Editing a minibinder against a thioredoxin-like protein

The target is a thioredoxin-like protein from Alphaproteobacteria.

Target sequence: MATFIGDALTWGHGPTTLDVFLEPTCGHCGRAFAKLPALLEAAGEDRLTVRIFLQSQPWHLFSPVICRAILAAAATDGGKGAAWDIFEKVFAHRDDFIATEHCKGANMQVSQAEILSRIKALTGVDVTEPLELKAVTNEMKRHAKIARQNGVHGSPTFIVNGLINDGMGSRDEIGKWLVDLGLA

Starting minibinder: SPFDKLSDETLEKFKKYLKDKYGVDLDLEEETIKEFGLTTKDVQKDFFENLFGGDIEKFKEALK

The two are predicted to dock like this:
Amino acid sequence: MATFIGDALTWGHGPTTLDVFLEPTCGHCGRAFAKLPALLEAAGEDRLTVRIFLQSQPWHLFSPVICRAILAAAATDGGKGAAWDIFEKVFAHRDDFIATEHCKGANMQVSQAEILSRIKALTGVDVTEPLELKAVTNEMKRHAKIARQNGVHGSPTFIVNGLINDGMGSRDEIGKWLVDLGLA
Amino acid sequence: SPFDKLSDETLEKFKKYLKDKYGVDLDLEEETIKEFGLTTKDVQKDFFENLFGGDIEKFKEALK
Repeated sequence: MATFIGDALTWGHGPTTLDVFLEPTCGHCGRAFAKLPALLEAAGEDRLTVRIFLQSQPWHLFSPVICRAILAAAATDGGKGAAWDIFEKVFAHRDDFIATEHCKGANMQVSQAEILSRIKALTGVDVTEPLELKAVTNEMKRHAKIARQNGVHGSPTFIVNGLINDGMGSRDEIGKWLVDLGLA
Repeated sequence: SPFDKLSDETLEKFKKYLKDKYGVDLDLEEETIKEFGLTTKDVQKDFFENLFGGDIEKFKEALK
């Protein structure tokens, strides 16, 4: 059985594209993430395509396992909805998914199994089986390759129609993002 | 630093430890690490300091 998850974090089908590089334990990324549904609604799904690319940062202890869990969730019966829910709940409960101060503190003793257990407790999504899928590994690699090919060095990073837009930030109102996208 | 003197064999054990315990797969992340101008050993050294407080004996015990 072939598993396709390449659209797990893609919404809309418009000719204008917004690619957003997000790291799931980054607070600024959470602010940007929260505005994407309203942005897509305001722009229209026939005008805008939104794609999230996961920027795993291995020097942040839990960034890799959480990125992998989000993609693995898309391979469950819950599909894209499960992937979104994990992403959303991790942002909402960020302190349970980071080490304090520069990847230090009590969570440094927590294994990936406990991180996955916390995800299941928050979302009901058990990613244990799909976590090891080759499709998930390949998608992790694809996101990393796209970041490298575009010179993405931080999160959040906004790419409009294939080009980095340094003028977009997580604190912007949606109306400004519509202007930056050429849709308002 | 006592970390700088570790054998390649020990560094491979640490790579496996990070993957098994925390899901940090440094082989998978190699291109990201290079993009930030770092080596795999740089990232391992940072984890050594943060996970073990720079304590080489605690580190070696954890890898047994």

Every structure and outcome here comes from computer prediction of the interface, and none is measured.

We begin with tryptophan in place of the binder's Leu51, which sits in its third helix against the target's Leu61 and Met108. The design is a far poorer predicted binder, and the model cannot place it reliably on the target. Perhaps the large indole ring has no room where leucine fits. The starting design remains the incumbent, our best so far.

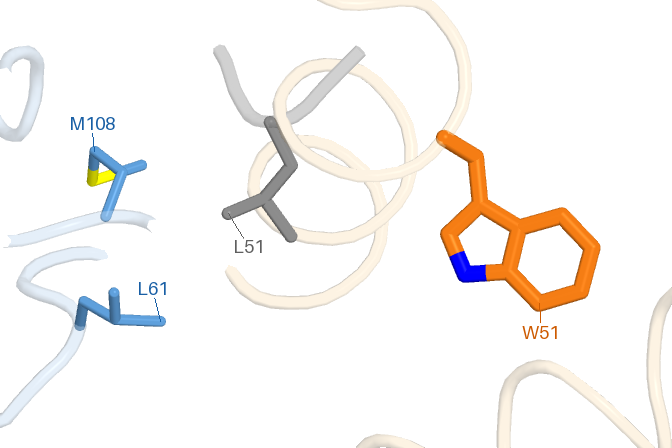
Tryptophan in place of Leu51, overlaid on the earlier pose near Leu61 and Met108, with the old side chain gray, the new one orange and target residues blue. These views use one predicted model apiece and draw its polar contacts as dashes; the text follows the consensus of the predictions, so the two can differ.

Next, in the binder's second helix, we have aspartate in place of Glu29, arginine in place of Thr32, methionine in place of Ile33 and leucine in place of Phe36. Glu29 hydrogen-bonds to the target's Ser56 and, like Ile33, rests on Pro58. Thr32 only grazes the target, while Phe36 lies against its Trp59 and His153. A much poorer predicted binder results, with no dependable pose. We cannot separate the edits' effects.

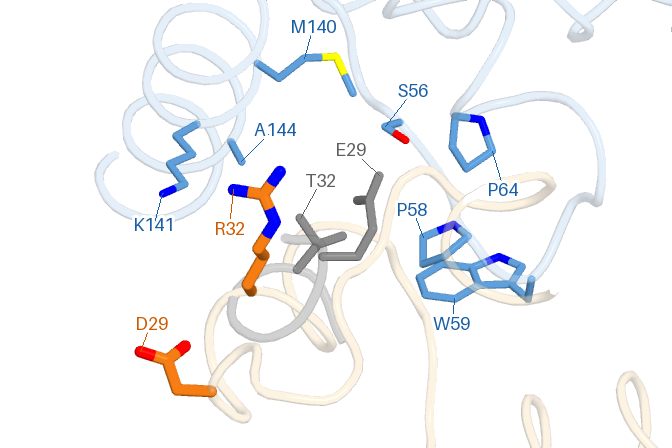
Arginine in place of Thr32 and aspartate in place of Glu29, overlaid on the earlier pose near the target's Ser56, Pro58 and Trp59.

Now take threonine in place of Phe36, the ring against the target's Trp59 and His153. This too is a far poorer predicted binder, without a convincing pose. A short, branched side chain probably cannot cover the broad face of the tryptophan.

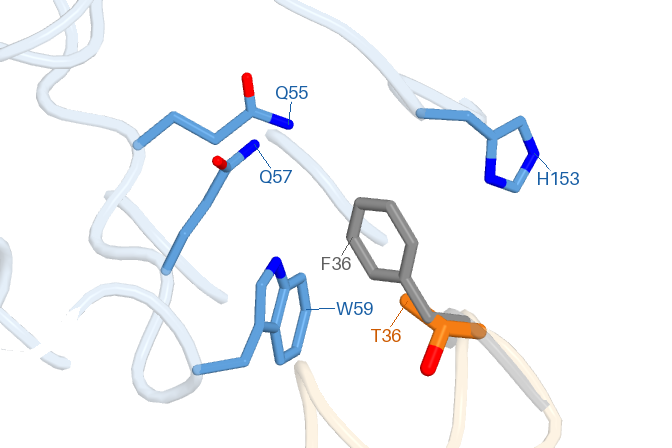
Threonine in place of Phe36, overlaid on the earlier pose near the target's Trp59 and His153.

The next design has glutamine in place of Gly23, glutamate in place of Leu28, isoleucine in place of Phe47 and valine in place of Asn50. Leu28 contacts the target's Met140 and Lys141, Phe47 spans its Pro58, Trp59 and Leu61, and the other two make only glancing contact. It is a poorer predicted binder. The pose moves, and Gln23 and Val50 find hydrogen bonds to the target, but Glu28 hardly reaches it and Ile47 keeps only Leu61. Lost hydrophobic packing may outweigh the new bonds.

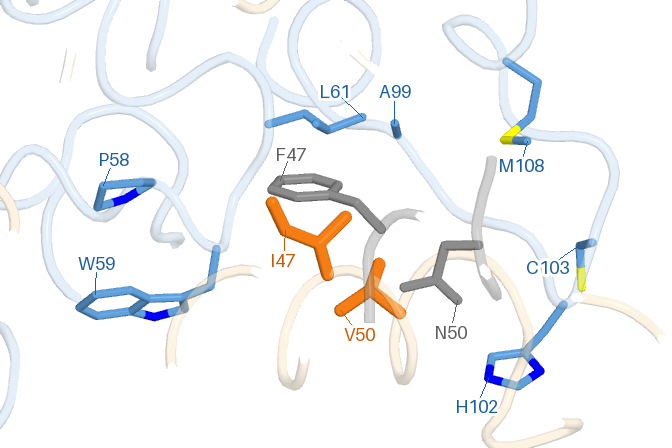
Isoleucine in place of Phe47 and valine in place of Asn50, with the target's Pro58, Trp59, Leu61 and Cys103.

Consider proline in place of Glu29, the binder's link to the target's Ser56 and Pro58. We get a much poorer predicted binder that settles into no clear pose. Proline has no side-chain group to hydrogen-bond with the serine, and it may also distort the helix.

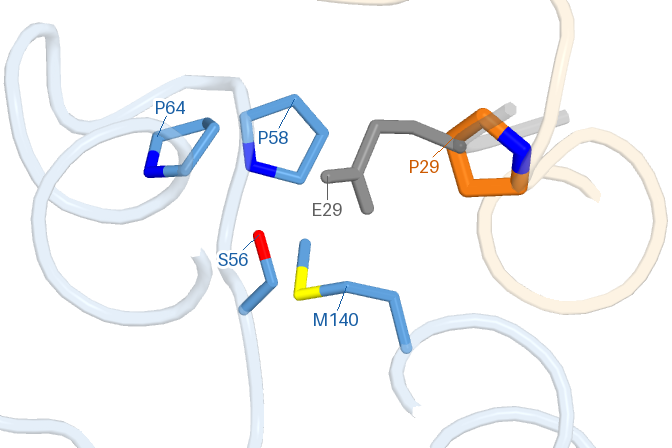
Proline in place of Glu29, overlaid on the earlier pose near the target's Ser56 and Pro58.

Then come aspartate in place of Tyr22, glutamine in place of Gly23, aspartate in place of Glu31 and aspartate in place of Glu35. Tyr22 nestles against the target's Leu61 and Val110 and hydrogen-bonds to its Met108 backbone, while Gly23 skims the surface. Glu31 forms a salt bridge with the target's Arg148, and Glu35 leans on Arg148 and His153. The combination is a far poorer predicted binder, its placement uncertain. A charge in the tyrosine's hydrophobic site is a plausible cause, though not an isolated one.

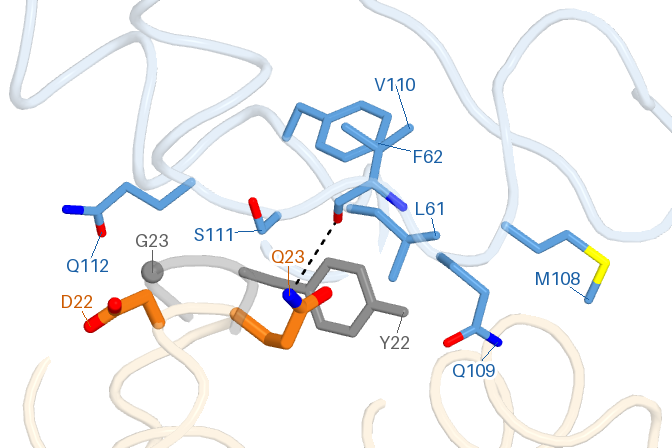
Aspartate in place of Tyr22 and glutamine in place of Gly23, with the target's Leu61, Met108, Val110 and Gln112.

In the first helix we try glutamine in place of Lys21, which touches the target's Ser111 and makes a backbone hydrogen bond with Gln112. This is a better predicted binder and becomes the incumbent. The backbone bond stays, and the gains lie elsewhere: the binder's Leu26 reaches Pro58, Thr32 reaches Trp59, and Glu35 forms a salt bridge with Arg148. The binder may be seated a little differently, but the local contacts do not explain why.

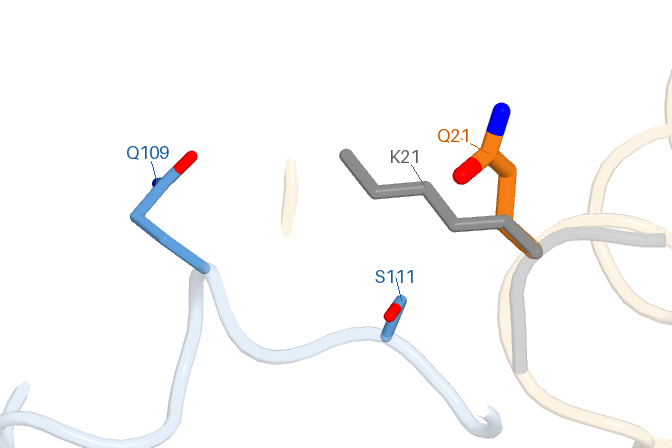
Glutamine in place of Lys21, with the target's Gln109 and Ser111.

Carrying Gln21 forward, we put threonine in place of Val24, a loop residue among the target's Pro58, Leu61 and Pro64. That makes a poorer predicted binder. Threonine keeps only Pro64, and the binder's Leu26 contact and Glu35 salt bridge disappear. Since the two side chains have nearly the same shape, the likely trouble is a hydroxyl in a nonpolar patch.

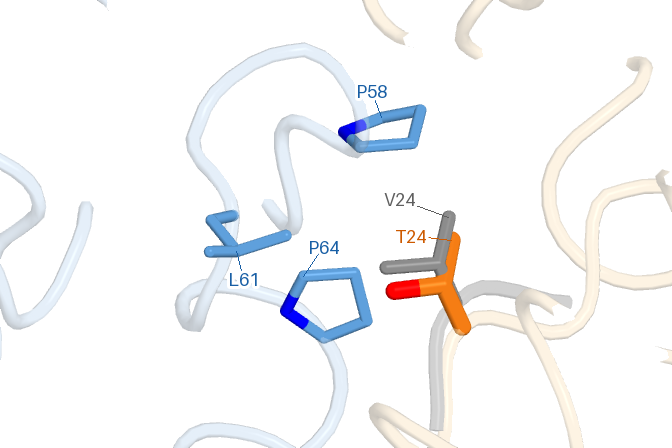
Threonine in place of Val24, with the target's Pro58, Leu61 and Pro64.

Another design combines tryptophan in place of Lys19, aspartate in place of Glu35, aspartate in place of Phe47 and valine in place of Leu51. The Lys19 backbone bonds to the target's Gln112, Glu35 pairs with Arg148, Phe47 covers Pro58, Trp59 and Leu61, and Leu51 now only brushes the target. It is a much poorer predicted binder, with no trustworthy pose. Burying a carboxylate at position 47 could be costly, but the other edits may contribute.

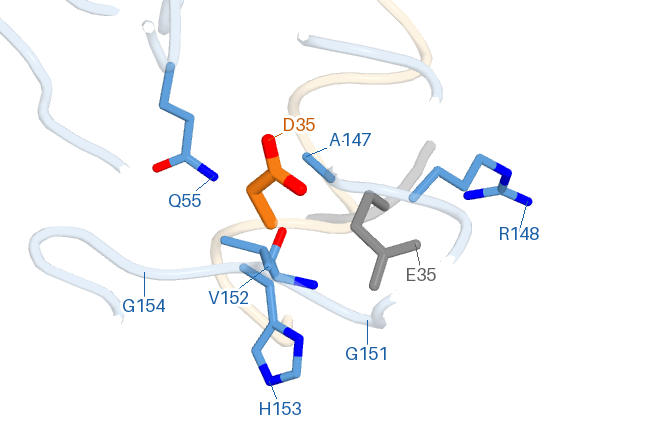
Aspartate in place of Glu35, overlaid on the earlier pose near the target's Arg148, Gly151 and His153.

Here is leucine in place of Phe36, this time alone. In the incumbent the ring meets the target's Gln55, Trp59, His153 and Gly154. The outcome is a far poorer predicted binder that the model cannot dock with confidence. Hydrophobicity alone seems insufficient, and leucine may share threonine's lack of reach or flat surface.

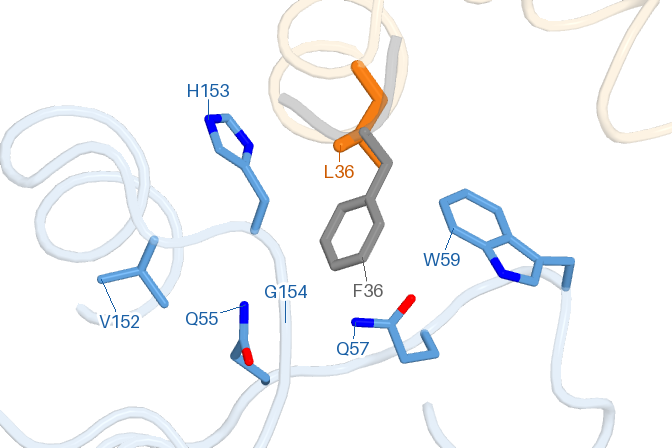
Leucine in place of Phe36, with the target's Gln55, Trp59, His153 and Gly154.

What about threonine in place of Tyr22, whose ring lies on the target's Leu61 and Val110? It gives a poorer predicted binder. Threonine retains Leu61, but the pose shifts. A backbone bond to the target's Gln112 forms at position 22 while those from binder residues 19 to 21 vanish, and the binder's Asp25 approaches the like-charged Glu132. The tyrosine probably holds the end of the first helix in register.

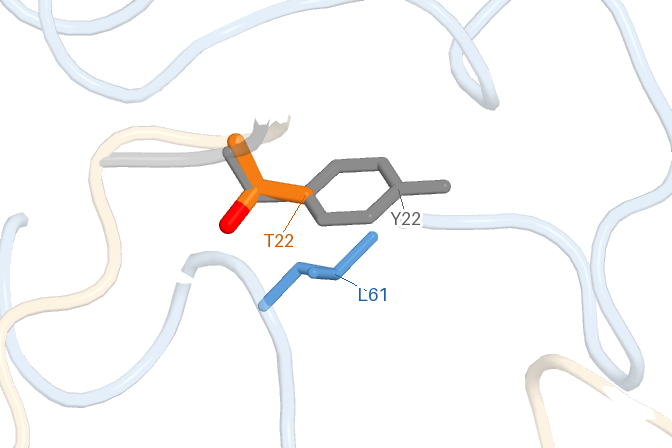
Threonine in place of Tyr22 beside the target's Leu61, with the old binder overlaid on the new pose.

In the third helix we put phenylalanine in place of Asn50, which hydrogen-bonds to the target's His102 and, backbone to backbone, to Cys103. This design is a much poorer predicted binder. The ring finds the target's Ala99, Glu101 and Met108, but both bonds go, and the binder's Val24 loses Pro58 and Leu61. The added bulk may lever the binder away from the hydrophobic patch.

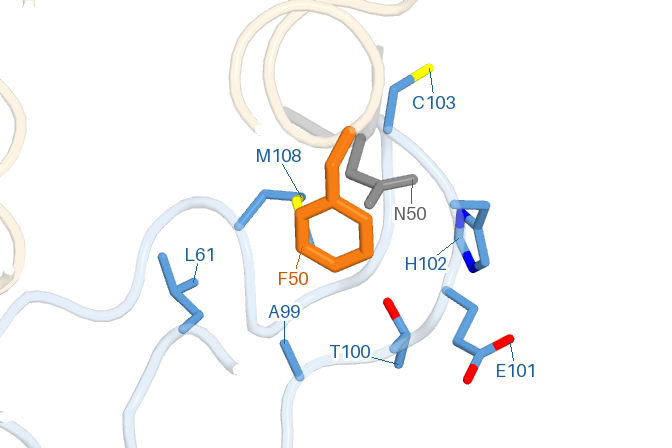
Phenylalanine in place of Asn50, with the target's Ala99, Glu101, His102, Cys103 and Met108.

We return to the second helix with tyrosine in place of Glu29, the partner of the target's Ser56 and Pro58. A better predicted binder emerges and takes over as incumbent. Tyr29 keeps a hydrogen bond to Ser56 and lies against Ser56, Pro58 and Pro64. Aromatic rings stack well on proline, which probably outweighs the loss of the binder's Leu26 contact, its Leu28 contact with Met140 and its Glu35 salt bridge.

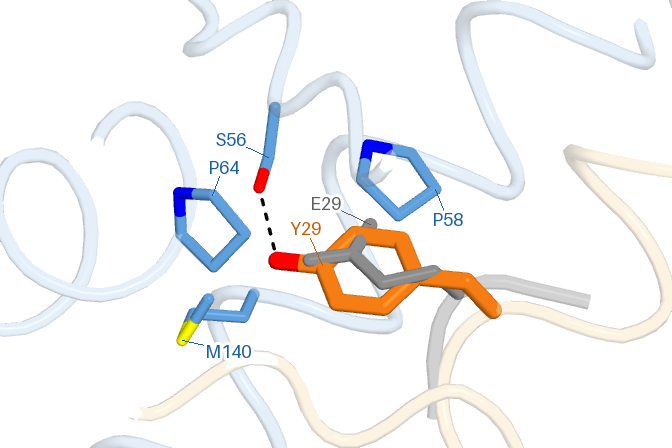
Tyrosine in place of Glu29, with the target's Ser56, Pro58 and Pro64.

With Gln21 and Tyr29 retained, we try tyrosine in place of Lys60, a fourth-helix residue with no lasting target contact. As a predicted binder it is about the same. The tyrosine also stays clear of the target, which likely explains the indifference, and the incumbent stands.

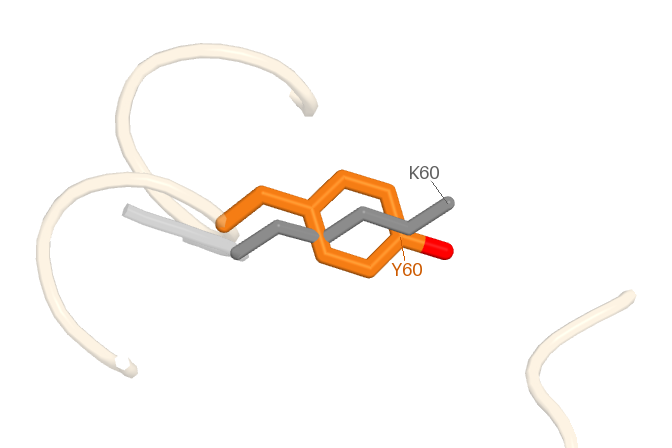
Tyrosine in place of Lys60, with no target residue near enough to be drawn.

Now we have lysine in place of Gln21, aspartate in place of Glu31, isoleucine in place of Leu38 and tyrosine in place of Lys60. Gln21 has its backbone bond to the target's Gln112, Glu31 rests on Arg148, Leu38 touches Trp59, and Lys60 has no steady partner. Together they make a better predicted binder, and all are carried into the new incumbent. The restored Lys21 adds a hydrogen bond to Gln109 and contact with Ser111, Asp31 forms a salt bridge with Arg148, and Ile38 stays on Trp59. The polar gains may help, but no single edit can claim the credit. Glutamine won at position 21 earlier, so the preference there may depend on context.

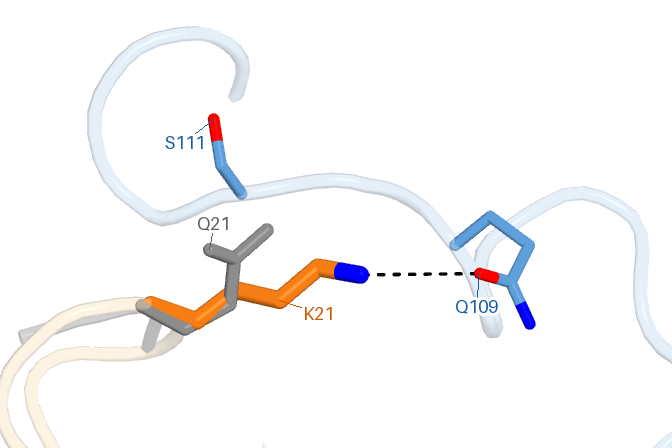
Lysine in place of Gln21, with the target's Gln109 and Ser111.

The next design has isoleucine in place of Val24, phenylalanine in place of Thr32, histidine in place of Glu49 and lysine in place of Asn50. Val24 sits on the target's Pro58, Leu61 and Pro64, Thr32 meets Trp59, Glu49 grazes His102, and the Asn50 backbone bonds to Cys103. It is a far poorer predicted binder. Ile24 keeps valine's contacts, Phe32 adds Pro58, His49 remains marginal, and Lys50 gains the target's His102 and Trp59 backbone. Yet the binder's Asp31 loses its salt bridge and Glu35 loses His153, so the larger side chains may be displacing the second helix.

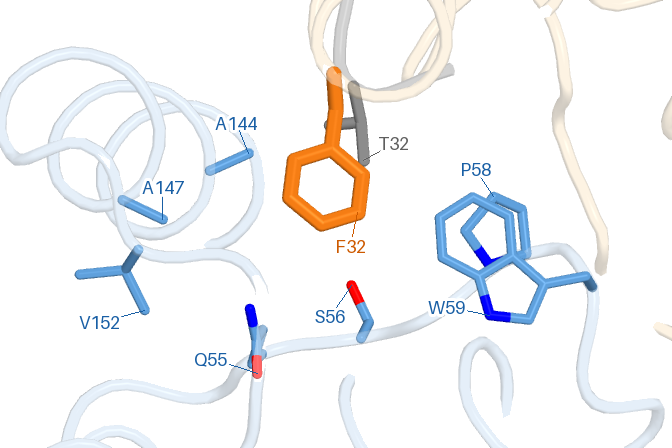
Phenylalanine in place of Thr32, with the target's Ser56, Pro58, Trp59 and Ala144.

Now take aspartate in place of Glu35 by itself. The glutamate lies on the target's Arg148 and His153 and hydrogen-bonds to the histidine. We get a comparable predicted binder, and the incumbent stays. Aspartate keeps the arginine contact and the hydrogen bond, so the shorter acid apparently suffices. That suggests the other edits drove the losses in the earlier designs containing it.

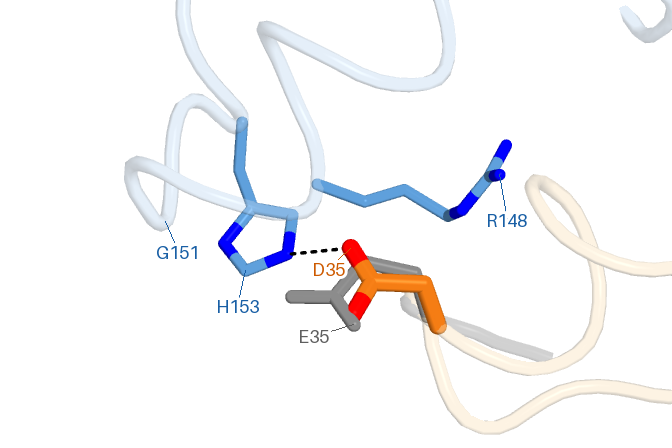
Aspartate in place of Glu35, with the target's Arg148, Gly151 and His153.

Then we put arginine in place of Phe36, still against the target's Trp59 and His153. This is neither a better nor a poorer predicted binder, and it is not carried forward. Arg36 keeps Trp59 but not His153, and the binder's Glu35 loses its bond to that histidine. Arginine's long chain and flat, charged tip may cover tryptophan as threonine and leucine could not, although those were tried on earlier incumbents.

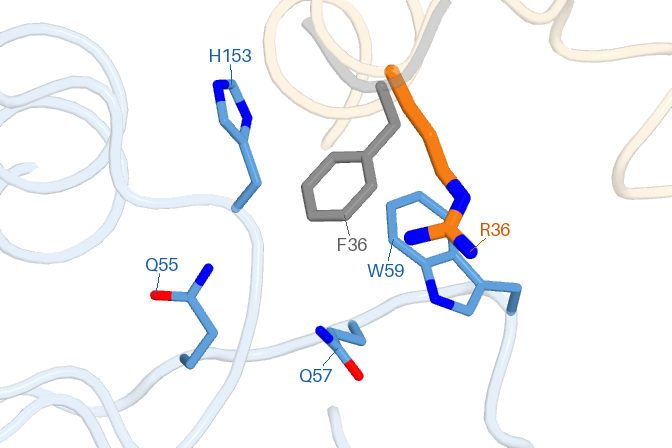
Arginine in place of Phe36, with the target's Gln55, Trp59 and His153.

The best design overall carries Tyr29, Asp31, Ile38 and Tyr60, with position 21 back to lysine. It is a far better predicted binder than the start, with a confidently modelled interface.

Final sequence: SPFDKLSDETLEKFKKYLKDKYGVDLDLYEDTIKEFGITTKDVQKDFFENLFGGDIEKFYEALK

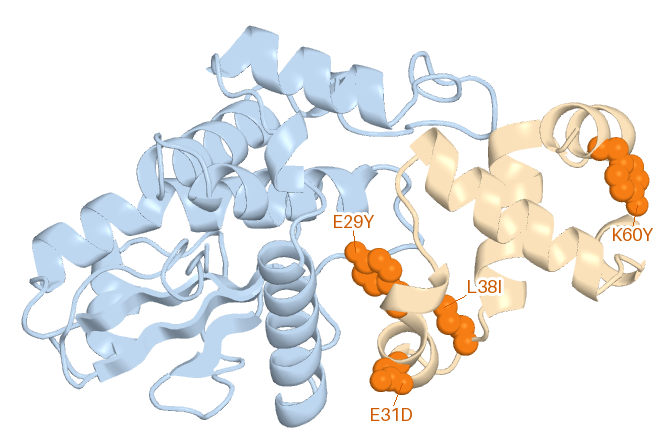
The final complex, with the target pale blue, the binder pale orange and side chains that differ from the start as orange spheres.

So what does this target want? The predictions favor thorough coverage of its Pro58, Trp59, Leu61 and Pro64. On the binder, that means a nonpolar side chain at 24, a tyrosine at 29 that also bonds to Ser56, and a long, flat-ended side chain at 36, whether phenylalanine or arginine. Phe47 also covers this patch, though it is never edited alone. Around that core, they favor Tyr22 against Leu61 and Val110, backbone bonds from the first helix to Gln112, and acids at 31 and 35 facing Arg148 and His153.

The predictions disfavor shrinking Tyr22, short branched side chains at 36, a hydroxyl at 24, proline at 29, and bulky rings in place of Asn50 or Leu51. They also warn against gaining new contacts at the expense of those that seat the binder.